Side-chain substitutions in a nanobody directed at toxin YoeB

The site addressed here, on toxin YoeB from Candidatus Gottesmanbacteria, is a helical stretch near the C-terminus in which nonpolar side chains sit among charged ones. A binder must cover the former without stranding the latter away from water and from partners. All structures and binding outcomes below are computed predictions, not measurements.

Target sequence: MPYIRLRPSFTRQLRKFTKKNIDKKEAVKEALRRFSLDPDYPSLHLEKLSGQKMWTMRIDSSNRLFFVWSDEGDAAIFFYVGSHDAYRIAK

Starting nanobody (VHH): QVQLQESGGGLVEAGGSLRLSCLGSGLTKSFQSVGWFRQAPGKEREFVASIRLKKPKTNYADSVKGRFTISRDNAKNTVYLQMSSLKPEDTAVYYCAGLDTDPDLVWGQGTQVTVSS

This is the structural model for those sequences.
């Protein structure tokens, strides 16, 4: 079962992402719970982004959680939540 | 919530130029970043260019680097996409999108750009 780590900026972003929408909050909570039990859980649709070290997992139809594996491979380090389009213009 | 309105689309000959505008009342206060996307018929929407508004930094899709320039005018609450050396392949509906502080994407309605050969 992978250890979950959050980058400092991710906690602020997650709070903003979820503050107006209980469904988003529950979707993130459930996705992280499933991930900690089984990263290959089918509804997560775990995907490595082509040509990059980052991975995504689905939280609803439009939104994903973004992470990288630690060097040891035993922890997932979460750094962004949102759509792919939002990520493309945020960086 | 700030609304975005694109303008400046139209018909232009290949090799020509066109400037798109994305206007939003309070745009620079409401958004951390603004970007342009485009969608051609039968294709998925694709990223074109973006600009961060607080610490200005621009990014471009490889297909438009050197031909397109994104810029902003804080006084007019407007982000521009200057398009040069236009090709028929640039024909699409162009959308601006703002990333607000929640962070949600706010989309404009789109403006048609048609490049004739």

Numbering runs sequentially along each chain, not by an antibody scheme. Initially, binder S33, F37, F47, S50, L99 and L105 surround target I89, and binder W107 rests against target D85. Substitutions are always in the binder, and each variant is built on and compared with the baseline, the best design so far.

(1) R52K/D102Q/D104G alters CDR2 and CDR3. The original residues make only faint contacts: R52 with target A90 and K91, D102 with target K16 and F17, and D104 with target K24. Predicted binding goes up, and this variant becomes the baseline. In a shifted pose, K52 hydrogen-bonds to the backbone of target S50 and K91, while Q102 grazes target R7 and G104 grazes target F79 and Y80. Binder Q32 now packs against target M54, binder S33 hydrogen-bonds to target Q52, and binder R45 forms a salt bridge with target D85, although binder L105 leaves target I89. The added polar pairing may explain the gain, but no single substitution can be credited.

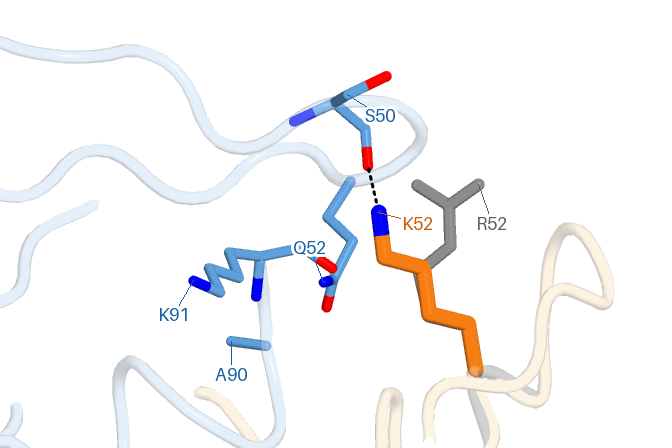
R52K near target S50, Q52, A90 and K91, with the old binder laid onto the new pose; in the close-ups the old side chain is gray, the new one orange and target residues blue. These views use one predicted model apiece and draw its polar contacts as dashes; the text follows the consensus of the predictions, so the two can differ.

(2) G35L/T101V replaces a CDR1 glycine that skims target I89 and a CDR3 threonine that packs against target F79 and hydrogen-bonds through its backbone to target R7. These swaps are predicted to leave a far weaker binder. No reliable pose emerges. Valine is close to threonine in shape, so crowding of target I89 by leucine is the likelier cause, though the two are not separated.

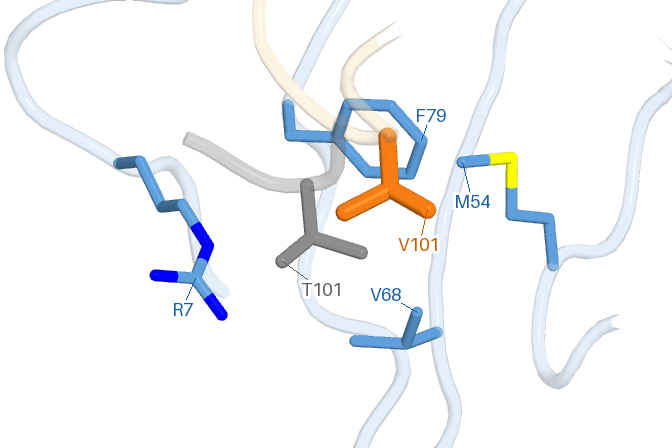
T101V beside target R7, M54, V68 and F79, with the variant laid onto the earlier pose.

(3) D100Y enlarges a CDR3 residue that lightly touches target M54 and F79. Once it is introduced, the modelled interaction weakens. The tyrosine finds no stable contact and the pose moves. New hydrogen bonds form, but binder Q32 loses target M54, binder S33 loses target Q52 and binder F37 slides from target D85 to A86. The ring seems to disturb the fit without adding packing of its own.

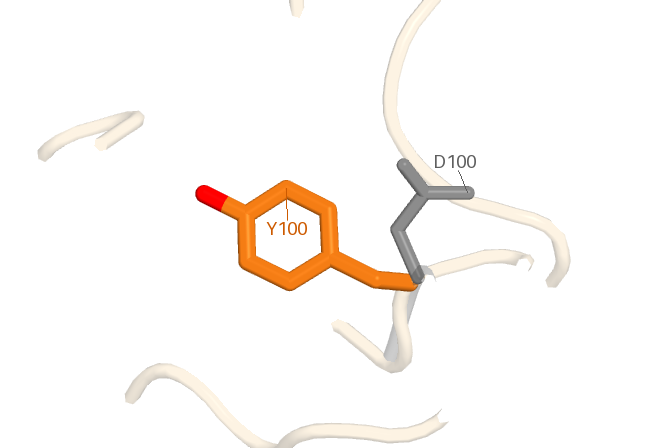
D100Y, with the old binder laid onto the new pose and no target residue close enough to draw.

(4) S33G/N59F removes a CDR1 serine that packs against target I89 and hydrogen-bonds to its backbone and to target Q52, and replaces a CDR2 asparagine that brushes target K91. This variant is predicted to bind worse. F59 packs against target K91, but G33 retains only a trace of contact with target I89, and the pose shifts. Loss of the serine hydroxyl is a plausible, though not isolated, cause.

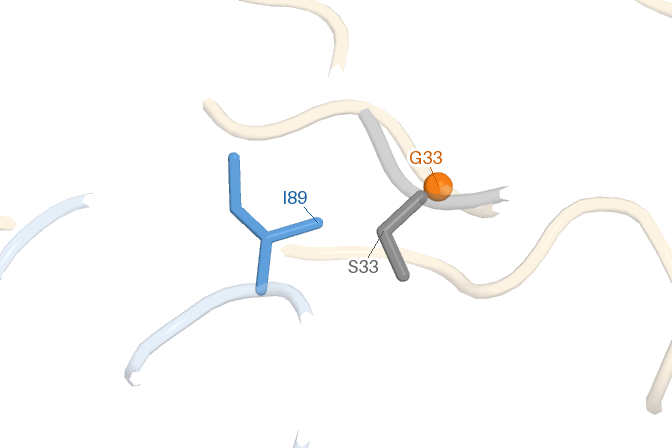
S33G beside target I89, with the old binder laid onto the new pose.

(5) V34H changes a CDR1 residue with no persistent target contact. Carrying it, the binder is expected to attach more firmly, and H34 joins the baseline. The histidine only just reaches target I89, too little for the contacts to explain the gain.

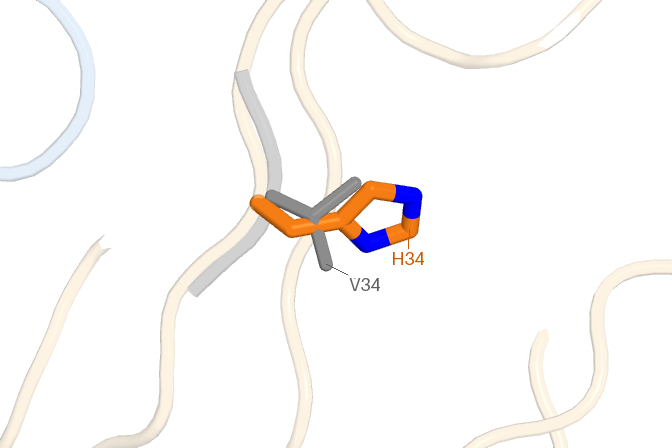
V34H, with no target residue close enough to draw.

(6) D100N neutralizes the aspartate at the edge of target M54 and F79. Predicted binding stays about the same, and the baseline keeps D100. Asparagine makes the same faint contacts, while binder F47 loses its packing against target I89. The negative charge here appears to matter little.

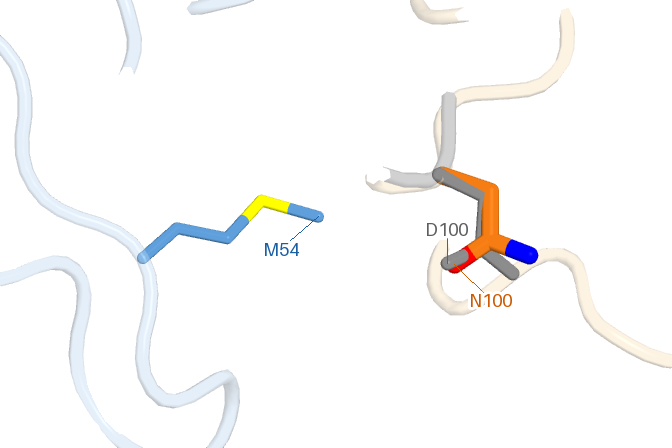
D100N beside target M54.

(7) L99G strips the side chain from a CDR3 leucine that packs against target M54, A86 and I89. The swap is computed to leave a much weaker binder. G99 holds no contact and the pose changes: binder D100 and Q102 move to target K16, while binder Q32, S33 and K52 lose contacts with the target loop spanning S50 to M54. The leucine probably anchors the pose by bridging nonpolar surfaces on that loop and the helix.

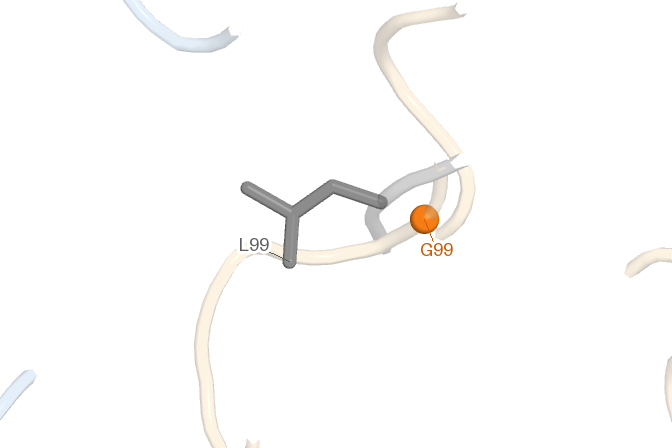
L99G, with the old binder laid onto the new pose and no target residue close enough to draw.

(8) S33Y/D100F/Q102K replaces the serine bonded to target Q52 and I89, the aspartate skirting target M54 and F79, and a glutamine that grazes target R7 and S9. With these introduced, the predicted interaction weakens. Y33 hydrogen-bonds to the backbone of target S50 and packs against target Q52, M54 and A90. F100 remains peripheral, and K102 has no lasting contact. Binder K52 and T101 lose their hydrogen bonds to target S50 and R7, respectively. The tyrosine may merely take over the lysine's partner while giving up the serine's bonds, but the other substitutions could also contribute.

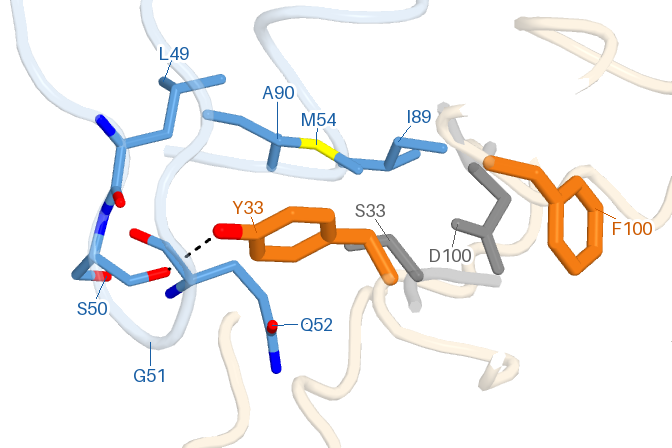
S33Y and D100F, with target residues including S50, Q52, M54, I89 and A90.

(9) G35D puts a carboxylate on the glycine that skims target I89. The variant is predicted to bind far worse, and no dependable pose is found. The glycine probably leaves room for the isoleucine, whereas aspartate brings both bulk and charge to a nonpolar contact.

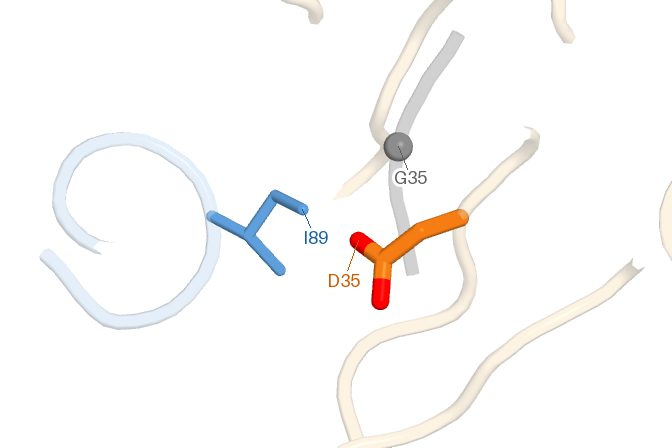
G35D beside target I89.

(10) A97E lengthens an alanine at the base of CDR3 that is in slight contact with target I89. Carrying it, the binder is expected to attach far less firmly. The complex cannot be modelled with confidence. Glutamate may crowd the isoleucine and be repelled by nearby target D85.

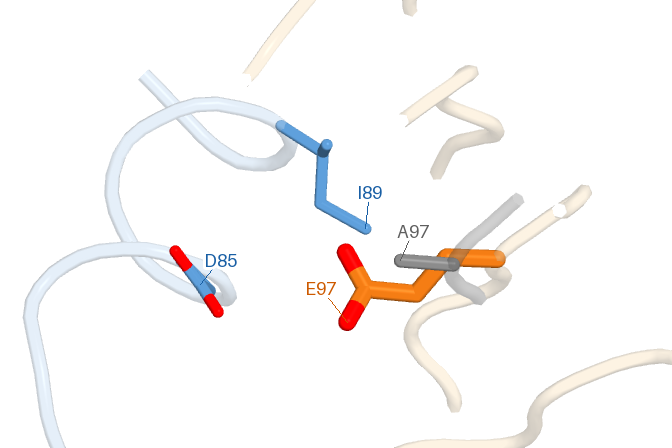
A97E beside target D85 and I89.

(11) G35V/K52D/L105V alters the glycine by target I89, the lysine bonded to the backbone of target S50 and K91, and a CDR3 leucine packed against target Y80 and A86. Predicted binding falls sharply, with no credible pose. Each substitution could contribute: V35 adds bulk, D52 cannot donate the lysine's hydrogen bonds, and V105 has a shorter reach.

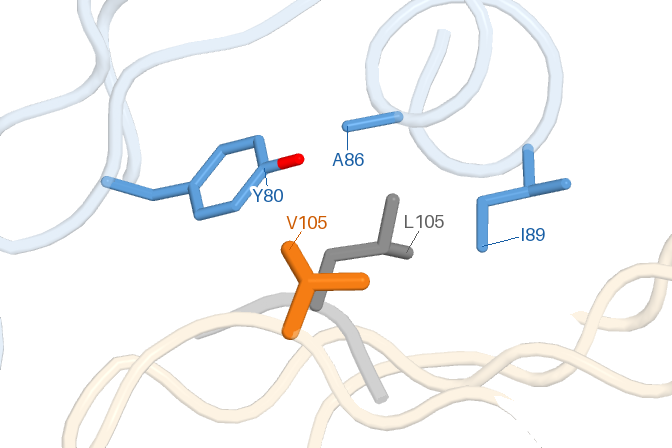
L105V beside target Y80, A86 and I89, with the variant laid onto the earlier pose.

(12) G35A/K54A/L105H changes the same glycine, a CDR2 lysine that brushes target G51, and the leucine against target Y80 and A86. These swaps are predicted to leave a far weaker binder, whose placement is uncertain. Even a methyl group may be too much at position 35, although a polar histidine in place of L105 could equally be responsible.

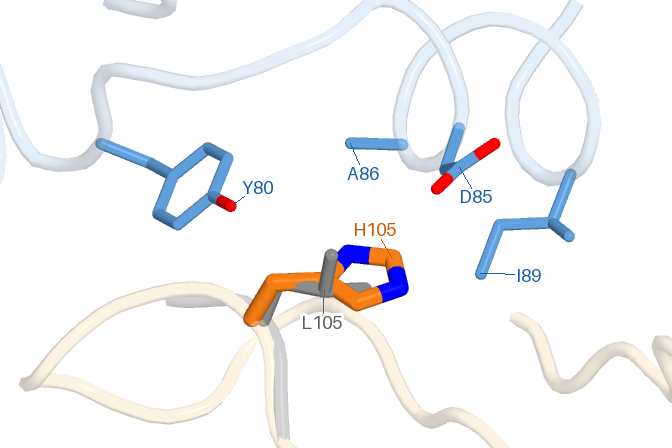
L105H beside target Y80, D85, A86 and I89, with the variant laid onto the earlier pose.

(13) G35D/K54R/D100F changes residues that only lightly touch target I89, G51, and M54 and F79, respectively. Once these are introduced, the computed interaction weakens greatly, and no trustworthy pose remains. G35D does this alone in variant 9, so little can be inferred about its companions.

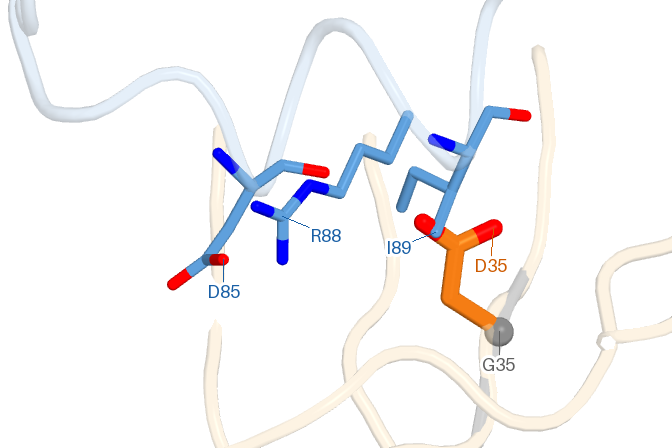
G35D beside target D85, R88 and I89, with the variant laid onto the earlier pose.

(14) K54R/P103D replaces the lysine near target G51 and a CDR3 proline whose backbone hydrogen-bonds to target Q13. The variant is predicted to bind better, and both substitutions enter the baseline. R54 still only brushes target G51 and D103 grazes target S9, but binder L99 extends its packing to target F79. Removing the proline may let CDR3 settle more closely, although neither substitution is tested alone.

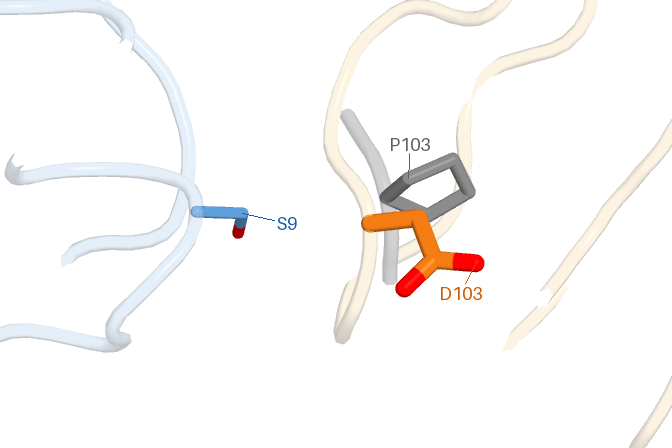
P103D beside target S9.

(15) G104T adds a branched side chain to the CDR3 glycine lying lightly against target S9, F79 and Y80. Carrying it, the binder is expected to attach much less firmly, and no pose is well supported. In the arrangement adopted since variant 1, this position may lack room or need glycine's backbone flexibility.

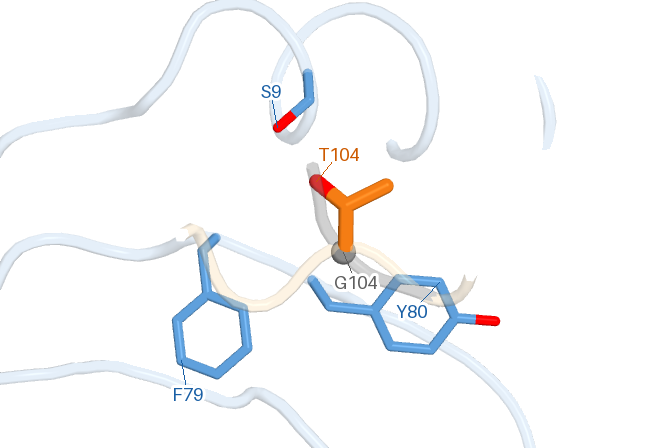
G104T beside target S9, F79 and Y80, with the variant laid onto the earlier pose.

(16) H34R/L99G/G104P replaces the histidine at the fringe of target I89, the leucine packed against target M54, F79, A86 and I89, and the glycine by target S9, F79 and Y80. Predicted binding drops steeply, without a reliable pose. L99G alone is very costly in variant 7, and proline may further constrain CDR3; the effect of R34 is unresolved.

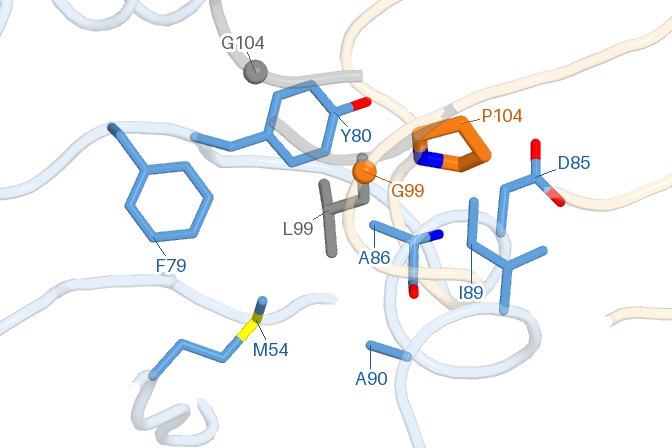
L99G and G104P near target M54, F79, Y80, A86 and I89, with the variant laid onto the earlier pose.

(17) Q32T/K52R/T101R alters the glutamine against target M54, the lysine bonded to the backbone of target S50 and K91, and the threonine that bonds to target R7 and packs against target V68 and F79. These swaps are computed to leave a far weaker binder. T32 hydrogen-bonds to target Q52, and R52 keeps target S50 and Q52 but loses K91. R101 packs against target M54 instead of the threonine's partners, and binder L99 loses target F79. Reduced nonpolar packing and the lost hydrogen bonds probably share the cost.

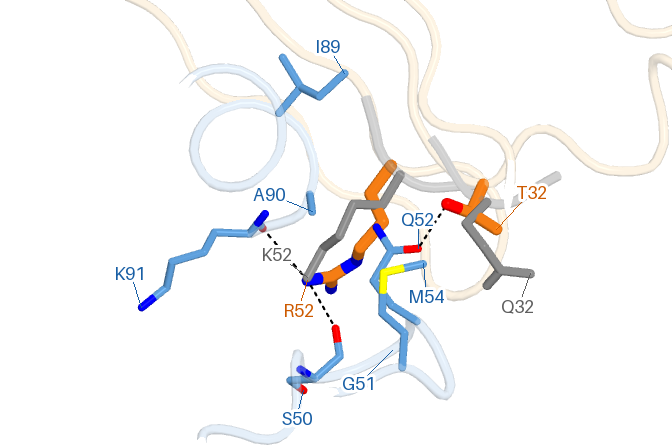
K52R and Q32T, with target residues including S50, Q52, M54 and K91.

(18) G35E/L99D/G104A changes the glycine by target I89, the leucine spanning target M54, F79, A86 and I89, and the glycine by target F79 and Y80. With these introduced, the predicted interaction weakens severely, and no convincing pose is obtained. Burying carboxylates against nonpolar surface is a likely cause, though all three positions have proved sensitive in earlier variants.

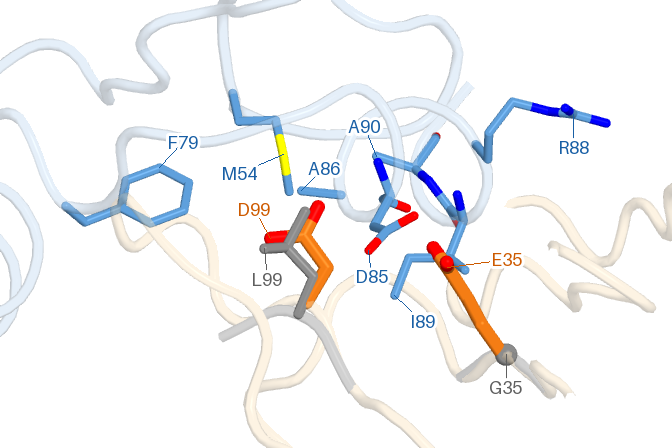
L99D and G35E near target M54, F79, D85, A86 and I89, with the variant laid onto the earlier pose.

The best design overall is variant 14, which carries V34H/R52K/K54R/D102Q/P103D/D104G. It is predicted to bind far better than the starting nanobody, through a confidently modelled interface.

Final nanobody: QVQLQESGGGLVEAGGSLRLSCLGSGLTKSFQSHGWFRQAPGKEREFVASIKLRKPKTNYADSVKGRFTISRDNAKNTVYLQMSSLKPEDTAVYYCAGLDTQDGLVWGQGTQVTVSS

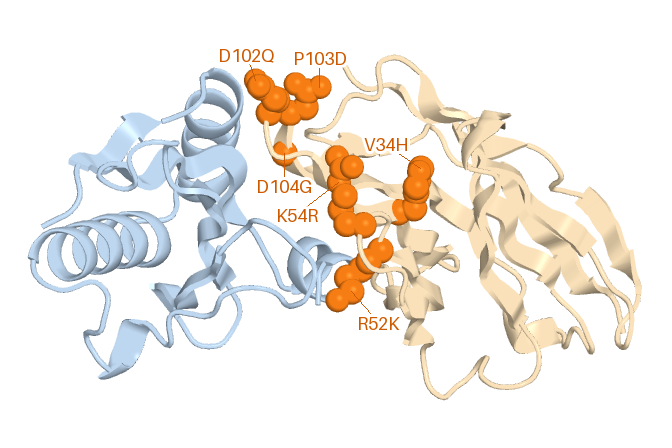
The final complex, with the target pale blue, the binder pale orange and side chains that differ from the start as orange spheres.

The predictions favor a close nonpolar fit around target I89 and the neighboring M54, F79, Y80 and A86. Binder L99 has the clearest support as an anchor, with F37, F47 and L105 completing the packing. They also favor small residues at tight positions, namely glycine at binder 35 and 104 and alanine at 97. Every variant with a side chain at 35 fares far worse, although only aspartate is tested alone.

Around this core, the modelled interface uses well-placed polar groups: binder S33 for target Q52 and the I89 backbone, binder K52 for the backbone of target S50 and K91, binder R45 for target D85, and the backbone of binder T101 and Q102 for target R7 and S9. Histidine at binder 34 and the R54/D103 pair are favored for less evident reasons, and position 100 accepts aspartate or asparagine. The predictions argue against bulk or negative charge beside target I89, loss of the leucine at binder 99, and aromatic rings at binder 100.